# Substitutions in a minibinder against a Bradyrhizobium PDZ domain-containing protein

An arginine projects from a helix of the target, a PDZ domain-containing protein from an unclassified Bradyrhizobium, placing a positive charge beside a largely hydrophobic surface. A 94-residue minibinder is modelled against this site. All structures and binding effects described here are computed and await experimental confirmation.

Target sequence: MPTPGIAIVAASEAVAARLGTEGLIVVRTAPGSPAERAGIRGVDLSSGTLGDVITAADGKLVRRLSDLTDRIEQIGIGKPVRLSLRCEGGARDADVDIGRAH

Starting binder sequence: SLLNNGAYGPGGKGMSEMFGAEEFEKYRERLSEKALRLIREVDRLWFEEDYEEAARVLKELEEEVKNDPELMEFVEPPTTLVKLMVPRRRRAEQ

A model of the two together, with the target as the first chain:
């Protein structure tokens, strides 16, 4: 199962560094998850592209999955986390509501 | 803990680059000896940029852990990234 809450599966920090990427590479999101609903995209093997890279959560740098999950645990149920994201199209922010599942 | 085997510093033995140090440590005690050997082989093949063989070894690792959903998830990111790299390496060689 993907990580609880936001529900992403992510690459290791060392793999991201080897690929020249600073941040947490999203490998996939769980179907119906808060990350998917927020429009976060994982690796697309059919086109051979990385998807989104999480660079910060609530303004704090994210380099590995535990950075993200620690922040989520700090903010508690029902509060959104603001993720800073990068992709080939540039940088953006997304608010992800991890405390409310459908 | 001594310096006898030559592994030290970043990227040294005892941690997995492909699987991540925190994730590997989380699951280390649940991995069979065969799974541990396969993980080390994936790390070596990743370093050597032999992504086709890394993919084959990862498939064997998946079979080794297929009955444990948490271990299958642990193996998923390396498998996906290696699969991403196979066609990229082939294009670079042409």

Initially, the binder's fourth helix lies across the hydrophobic surface, while binder E17 and W46 meet that arginine, target R18. Substitutions always refer to the binder.

## Trial 1: M to F at position 18, K to Y at position 83

This mutant should bind far less avidly than the starting design. Previously, binder M18 rests against target V15, and binder K83 against target L45. Rigid rings may fit poorly where flexible chains sat, but no reliable pose emerges to test this. Neither is kept.

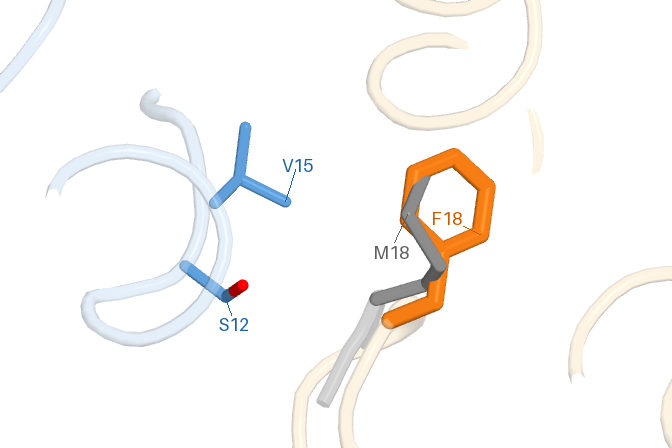
M to F at position 18 near target S12 and V15, with the old side chain gray, the new one orange and target residues blue. These views use one predicted model apiece and draw its polar contacts as dashes; the description keeps to bonds found in a majority of the models.

## Trial 2: E to V at position 17, F to Y at position 19

The computed verdict is strongly destabilizing for binding, and the pair is discarded. Binder V17 preserves the backbone hydrogen bond to target S12 but loses contact with target A14 and, being uncharged, the salt bridge to target R18. Either ring at position 19 only grazes target S12.

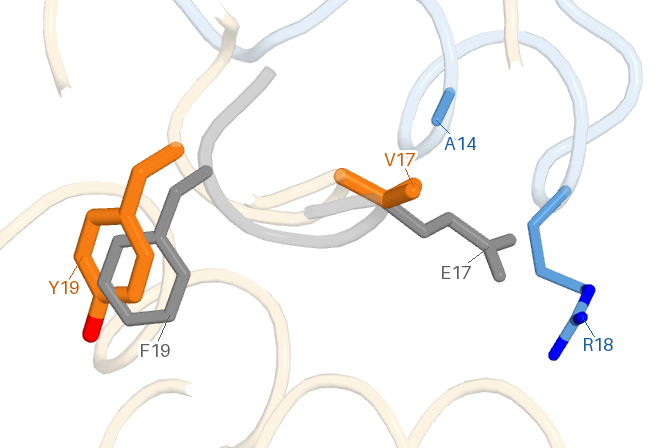
E to V at position 17 and F to Y at position 19, near target A14 and R18.

## Trial 3: F to H at position 47, P to I at position 87

When introduced together, these substitutions improve predicted binding, and both are carried forward. Binder I87 reaches target L45, where proline made no lasting contact, and binder R91 gains a hydrogen bond to the backbone of target S47. Position 47 stays marginal to target R18. Replacing proline may both regularize the helix and add hydrophobic packing, although that effect is not isolated.

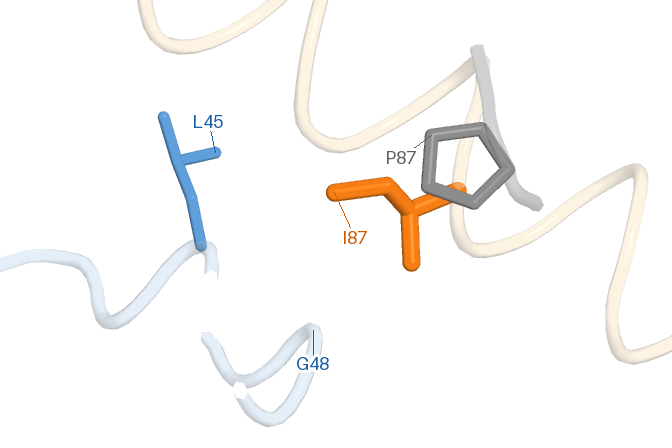
P to I at position 87, near target L45 and G48.

## Trial 4: E to F at position 17, E to G at position 49, E to Q at position 76, K to P at position 83

For this variant, predicted binding deteriorates sharply, leaving the best design so far unchanged. No dependable pose is found. Glutamine cannot reproduce the salt bridge from binder E76 to target R28, and proline may distort the helix facing target L45.

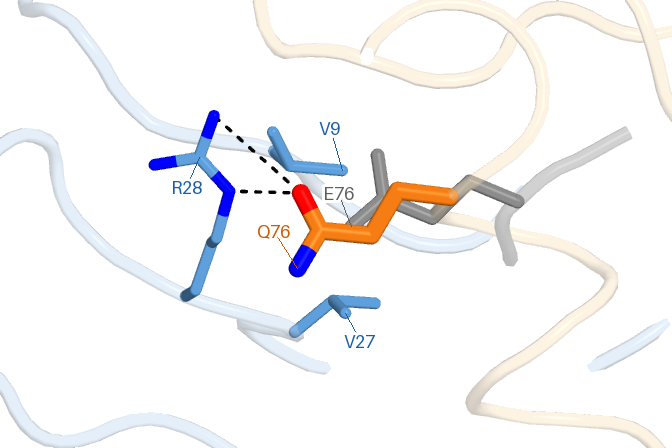
E to Q at position 76, near target V9, V27 and R28.

## Trial 5: Y to W at position 51, E to F at position 73, L to M at position 81

With these substitutions, binding should strengthen, and all three are retained. Binder M81 meets target A11, V15 and I25, as leucine did. Position 51 loses its hydrogen bond to target R18 and position 73 its salt bridge to target R28, while binder H47 gains a backbone hydrogen bond to target R18. These contacts do not readily explain the improvement.

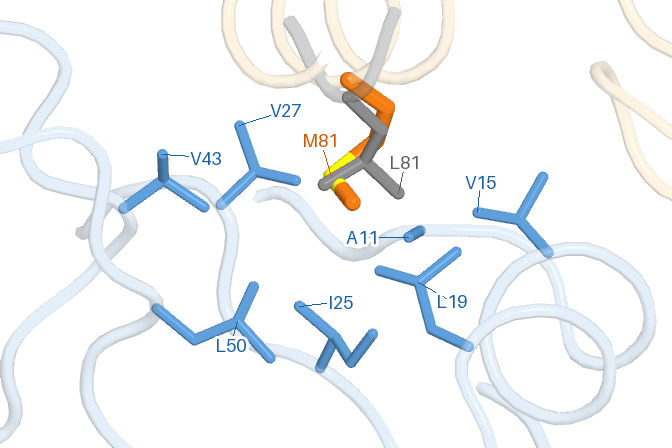
L to M at position 81, near target A11, V15 and I25.

## Trial 6: F to V at position 19, P to Q at position 77, K to Y at position 83

This combination hurts modelled binding greatly and is dropped. Binder Q77 keeps target V9 but loses target A10, while binder Y83 still meets target L45. The hydrogen bonds from binder E22 to target S66 and binder H47 to target R18 disappear, perhaps outweighing new packing elsewhere.

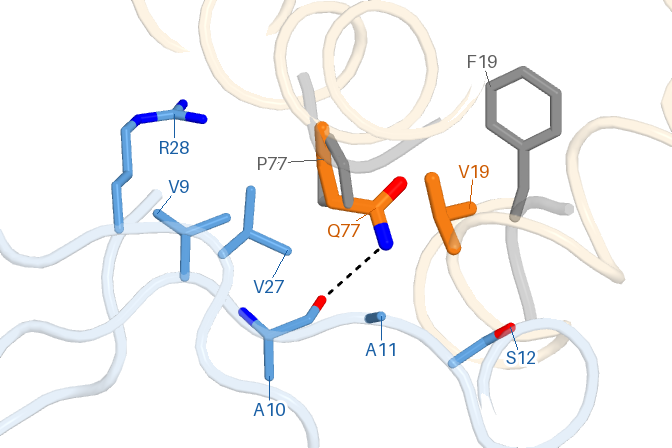
P to Q at position 77 and F to V at position 19, near target V9, A10 and S12.

## Trial 7: E to N at position 17, F to M at position 19, F to L at position 73, P to G at position 77

This mutant should bind more avidly than the best design so far, which it replaces. Binder L73 settles against target P2, and binder M81 extends to target V27, although binder N17 and G77 make lighter contact than their predecessors. Removing proline may let the helix seat better, but no single substitution can be credited.

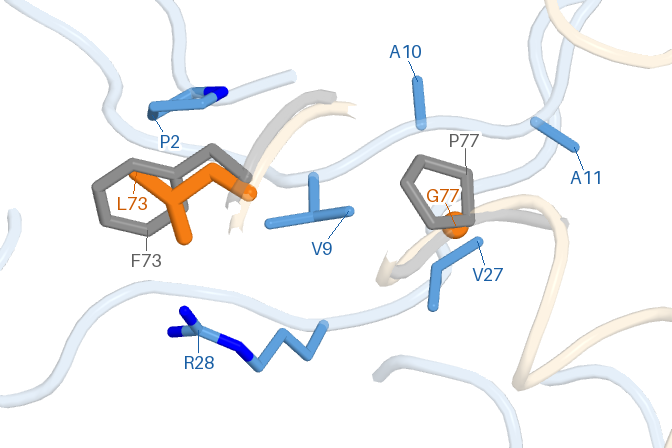
P to G at position 77 and F to L at position 73, near target P2, V9 and A10.

## Trial 8: Y to R at position 27, G to P at position 77, M to L at position 81, I to K at position 87

The prediction is a large destabilization of binding, so nothing is retained. In a different pose, binder L81 lacks methionine's contacts with target A11 and I25. Binder K87 trades hydrophobic packing on target L45 for hydrogen bonds to the backbone of target L45 and S46. Binder P77 meets target V9, and position 27 stays unengaged.

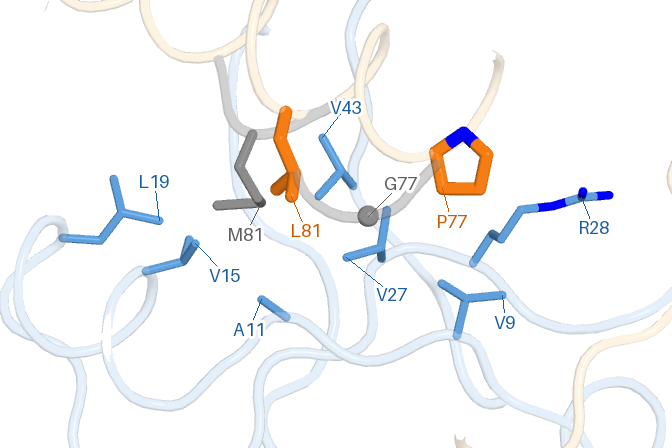
M to L at position 81 and G to P at position 77, near target V9, A11, V15 and V27.

## Trial 9: G to Q at position 20, H to W at position 47

Once introduced, this pair impairs predicted binding and is set aside. Binder Q20 hydrogen-bonds to the backbone of target A10 and A11, and binder W47 gains a backbone bond to target R18. However, binder M18 and W46 lose their backbone bonds to target S12 and R18, respectively, suggesting that new interactions displace existing ones.

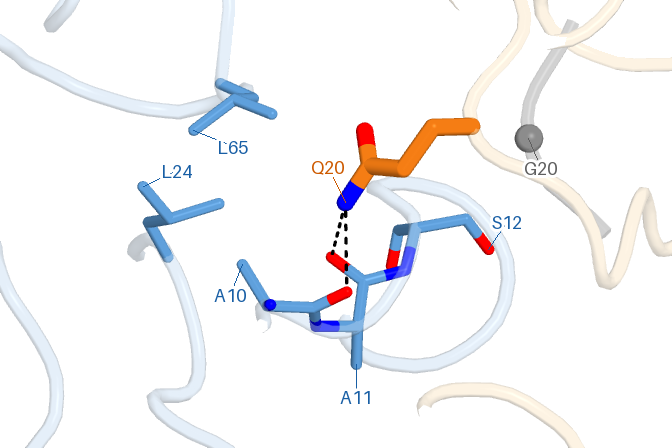
G to Q at position 20, near target A10, A11, S12 and L65.

## Trial 10: H to D at position 47, M to Y at position 81

For this variant, binding is expected to deteriorate greatly, and neither substitution survives. Binder D47 gains a salt bridge to target R18, but binder Y81 abandons target A11, I25 and V27, touching target V15 and L19. The bulky, polar-tipped ring probably suits this aliphatic patch less well than flexible methionine.

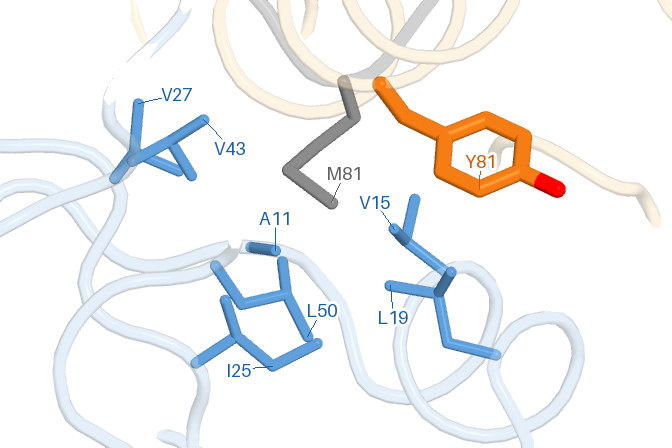
M to Y at position 81, near target V15, L19, I25 and V27.

## Trial 11: F to Y at position 74, M to L at position 81

When these are applied, binding should weaken markedly, so both are rejected. Binder Y74 gains target M1, but the shorter, branched binder L81 loses target I25 and V27. Binder W46 also gives up its backbone bond to target R18 and its contact with target L19.

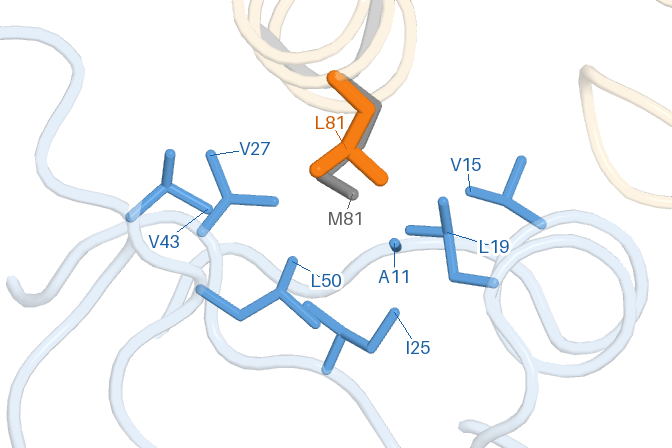
M to L at position 81, near target A11, V15, I25 and V27.

## Trial 12: E to Y at position 22, E to H at position 23, H to Y at position 47, M to L at position 81

This set severely hurts computed binding and is not kept. Binder Y22 and H23 reach target M1, but the hydrogen bond to target S66 is gone, and binder Y47 only brushes target R18. The preceding losses at binder positions 81 and 46 recur, implicating the shared leucine without isolating it.

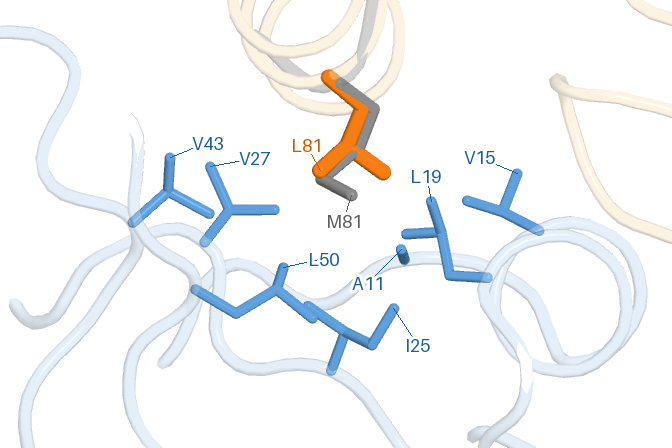
M to L at position 81, near target A11, V15, I25 and V27.

## Trial 13: E to M at position 22, L to K at position 73, R to I at position 88

This mutant should bind far less avidly than the best design so far, which stands. Its pose is unresolved. Plausibly, nonpolar side chains forfeit the hydrogen bonds to target S66 and the backbone of target G48, while charged lysine suits target P2 poorly.

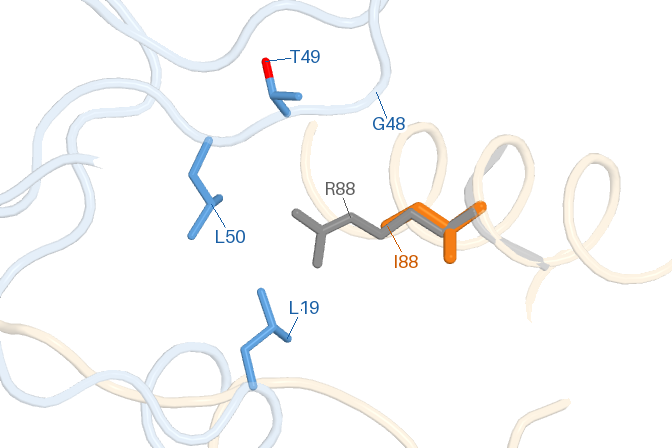
R to I at position 88, with the variant laid onto the earlier pose, near target L19, G48, T49 and L50.

## Trial 14: E to H at position 23, L to F at position 73

The modelled effect is destabilizing for binding, and the pair is dropped. Binder F73 keeps target P2 and adds target R28, while position 23 loses its faint contact with target L65 and binder W46 leaves target L19. These modest changes offer no clear explanation.

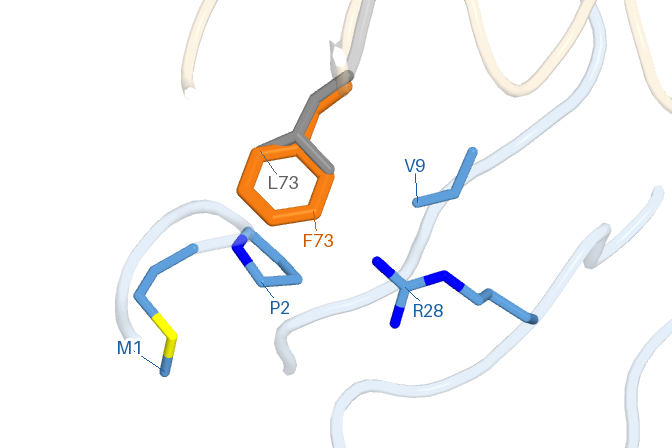
L to F at position 73, near target P2 and R28.

## Trial 15: M to A at position 18, M to Q at position 19, E to P at position 22

Introduced together, these greatly impair predicted binding and are discarded. The pose shifts and all three positions disengage, surrendering packing on target V15 and hydrogen bonds to target S12 and S66. Alanine is probably too short to replace methionine, and proline lacks glutamate's hydrogen-bonding side chain.

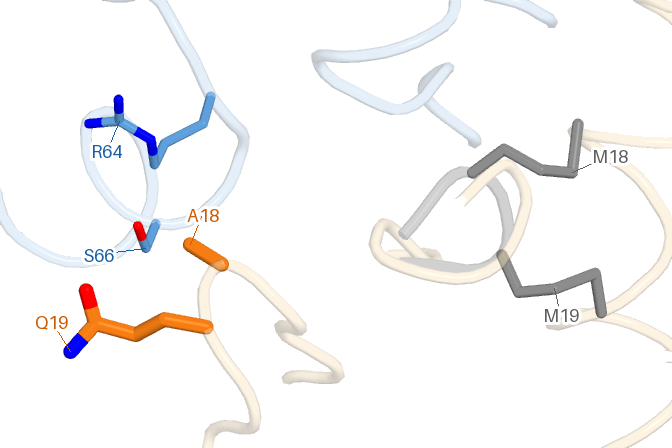
M to A at position 18 and M to Q at position 19, with the old binder laid onto the new pose and target R64 and S66 drawn.

## Trial 16: K to G at position 26, T to D at position 80, R to T at position 88

For this variant, expected binding deteriorates steeply, and nothing is adopted. In a shifted pose, binder D80 gains a salt bridge to target R28 but loses target V43, and placing a charge among hydrophobic residues is probably costly. The shorter binder T88 loses the bond to the backbone of target G48. Position 26 remains unengaged.

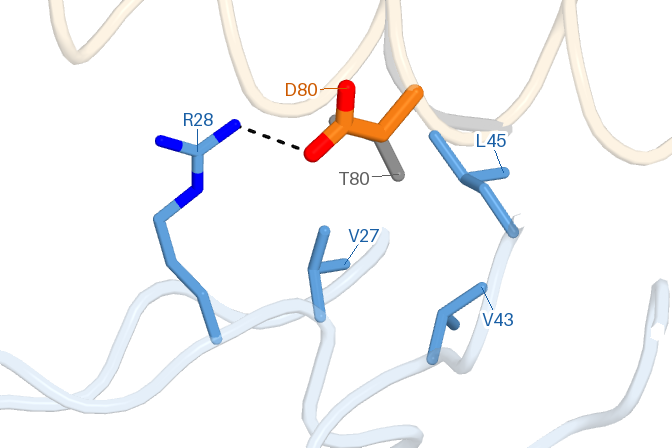
T to D at position 80, near target V27, R28, V43 and L45.

## The resulting design and the target's preferences

The overall best design comes from trial 7 and is predicted to bind far better than the start, with a confidently modelled interface. Its new residues are N17, M19, H47, W51, L73, G77, M81 and I87.

Final binder sequence: SLLNNGAYGPGGKGMSNMMGAEEFEKYRERLSEKALRLIREVDRLWHEEDWEEAARVLKELEEEVKNDPELMLFVEGPTTMVKLMVIRRRRAEQ

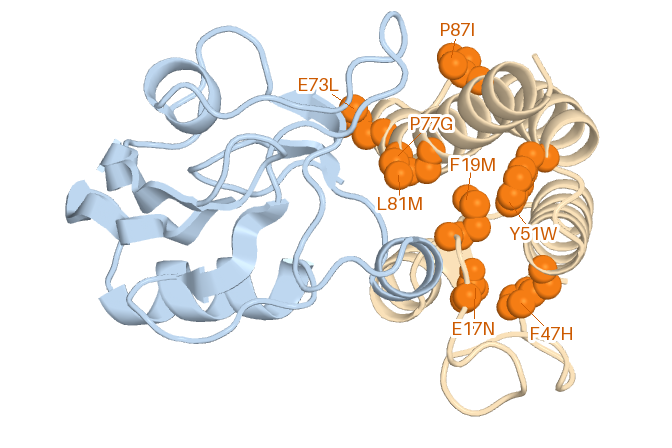
The final complex, with the target pale blue, the binder pale orange and side chains that differ from the start as orange spheres.

The predictions favor a helix presenting uncharged, mostly hydrophobic side chains: flexible binder M81 across target A11, V15, I25 and V27, small binder T80 against target V27, V43 and L45, and binder L73, L84, M85 and I87 against target P2, V43, L19 and L45, respectively. Binder M18 and W46 add large nonpolar groups around target V15.

At the margins, they favor acidic binder E22, E49 and E76 facing target S66, R18 and R28, respectively, and long hydrogen-bond donors, binder R88 and R91, reaching the target backbone from S46 to G48. Because substitutions come in groups, individual preferences remain inferences. With that caveat, the predictions argue against replacing binder M81 with leucine or tyrosine, charging positions 80 or 87, placing tyrosine or proline at position 83, and giving up binder M18, E22 or R88.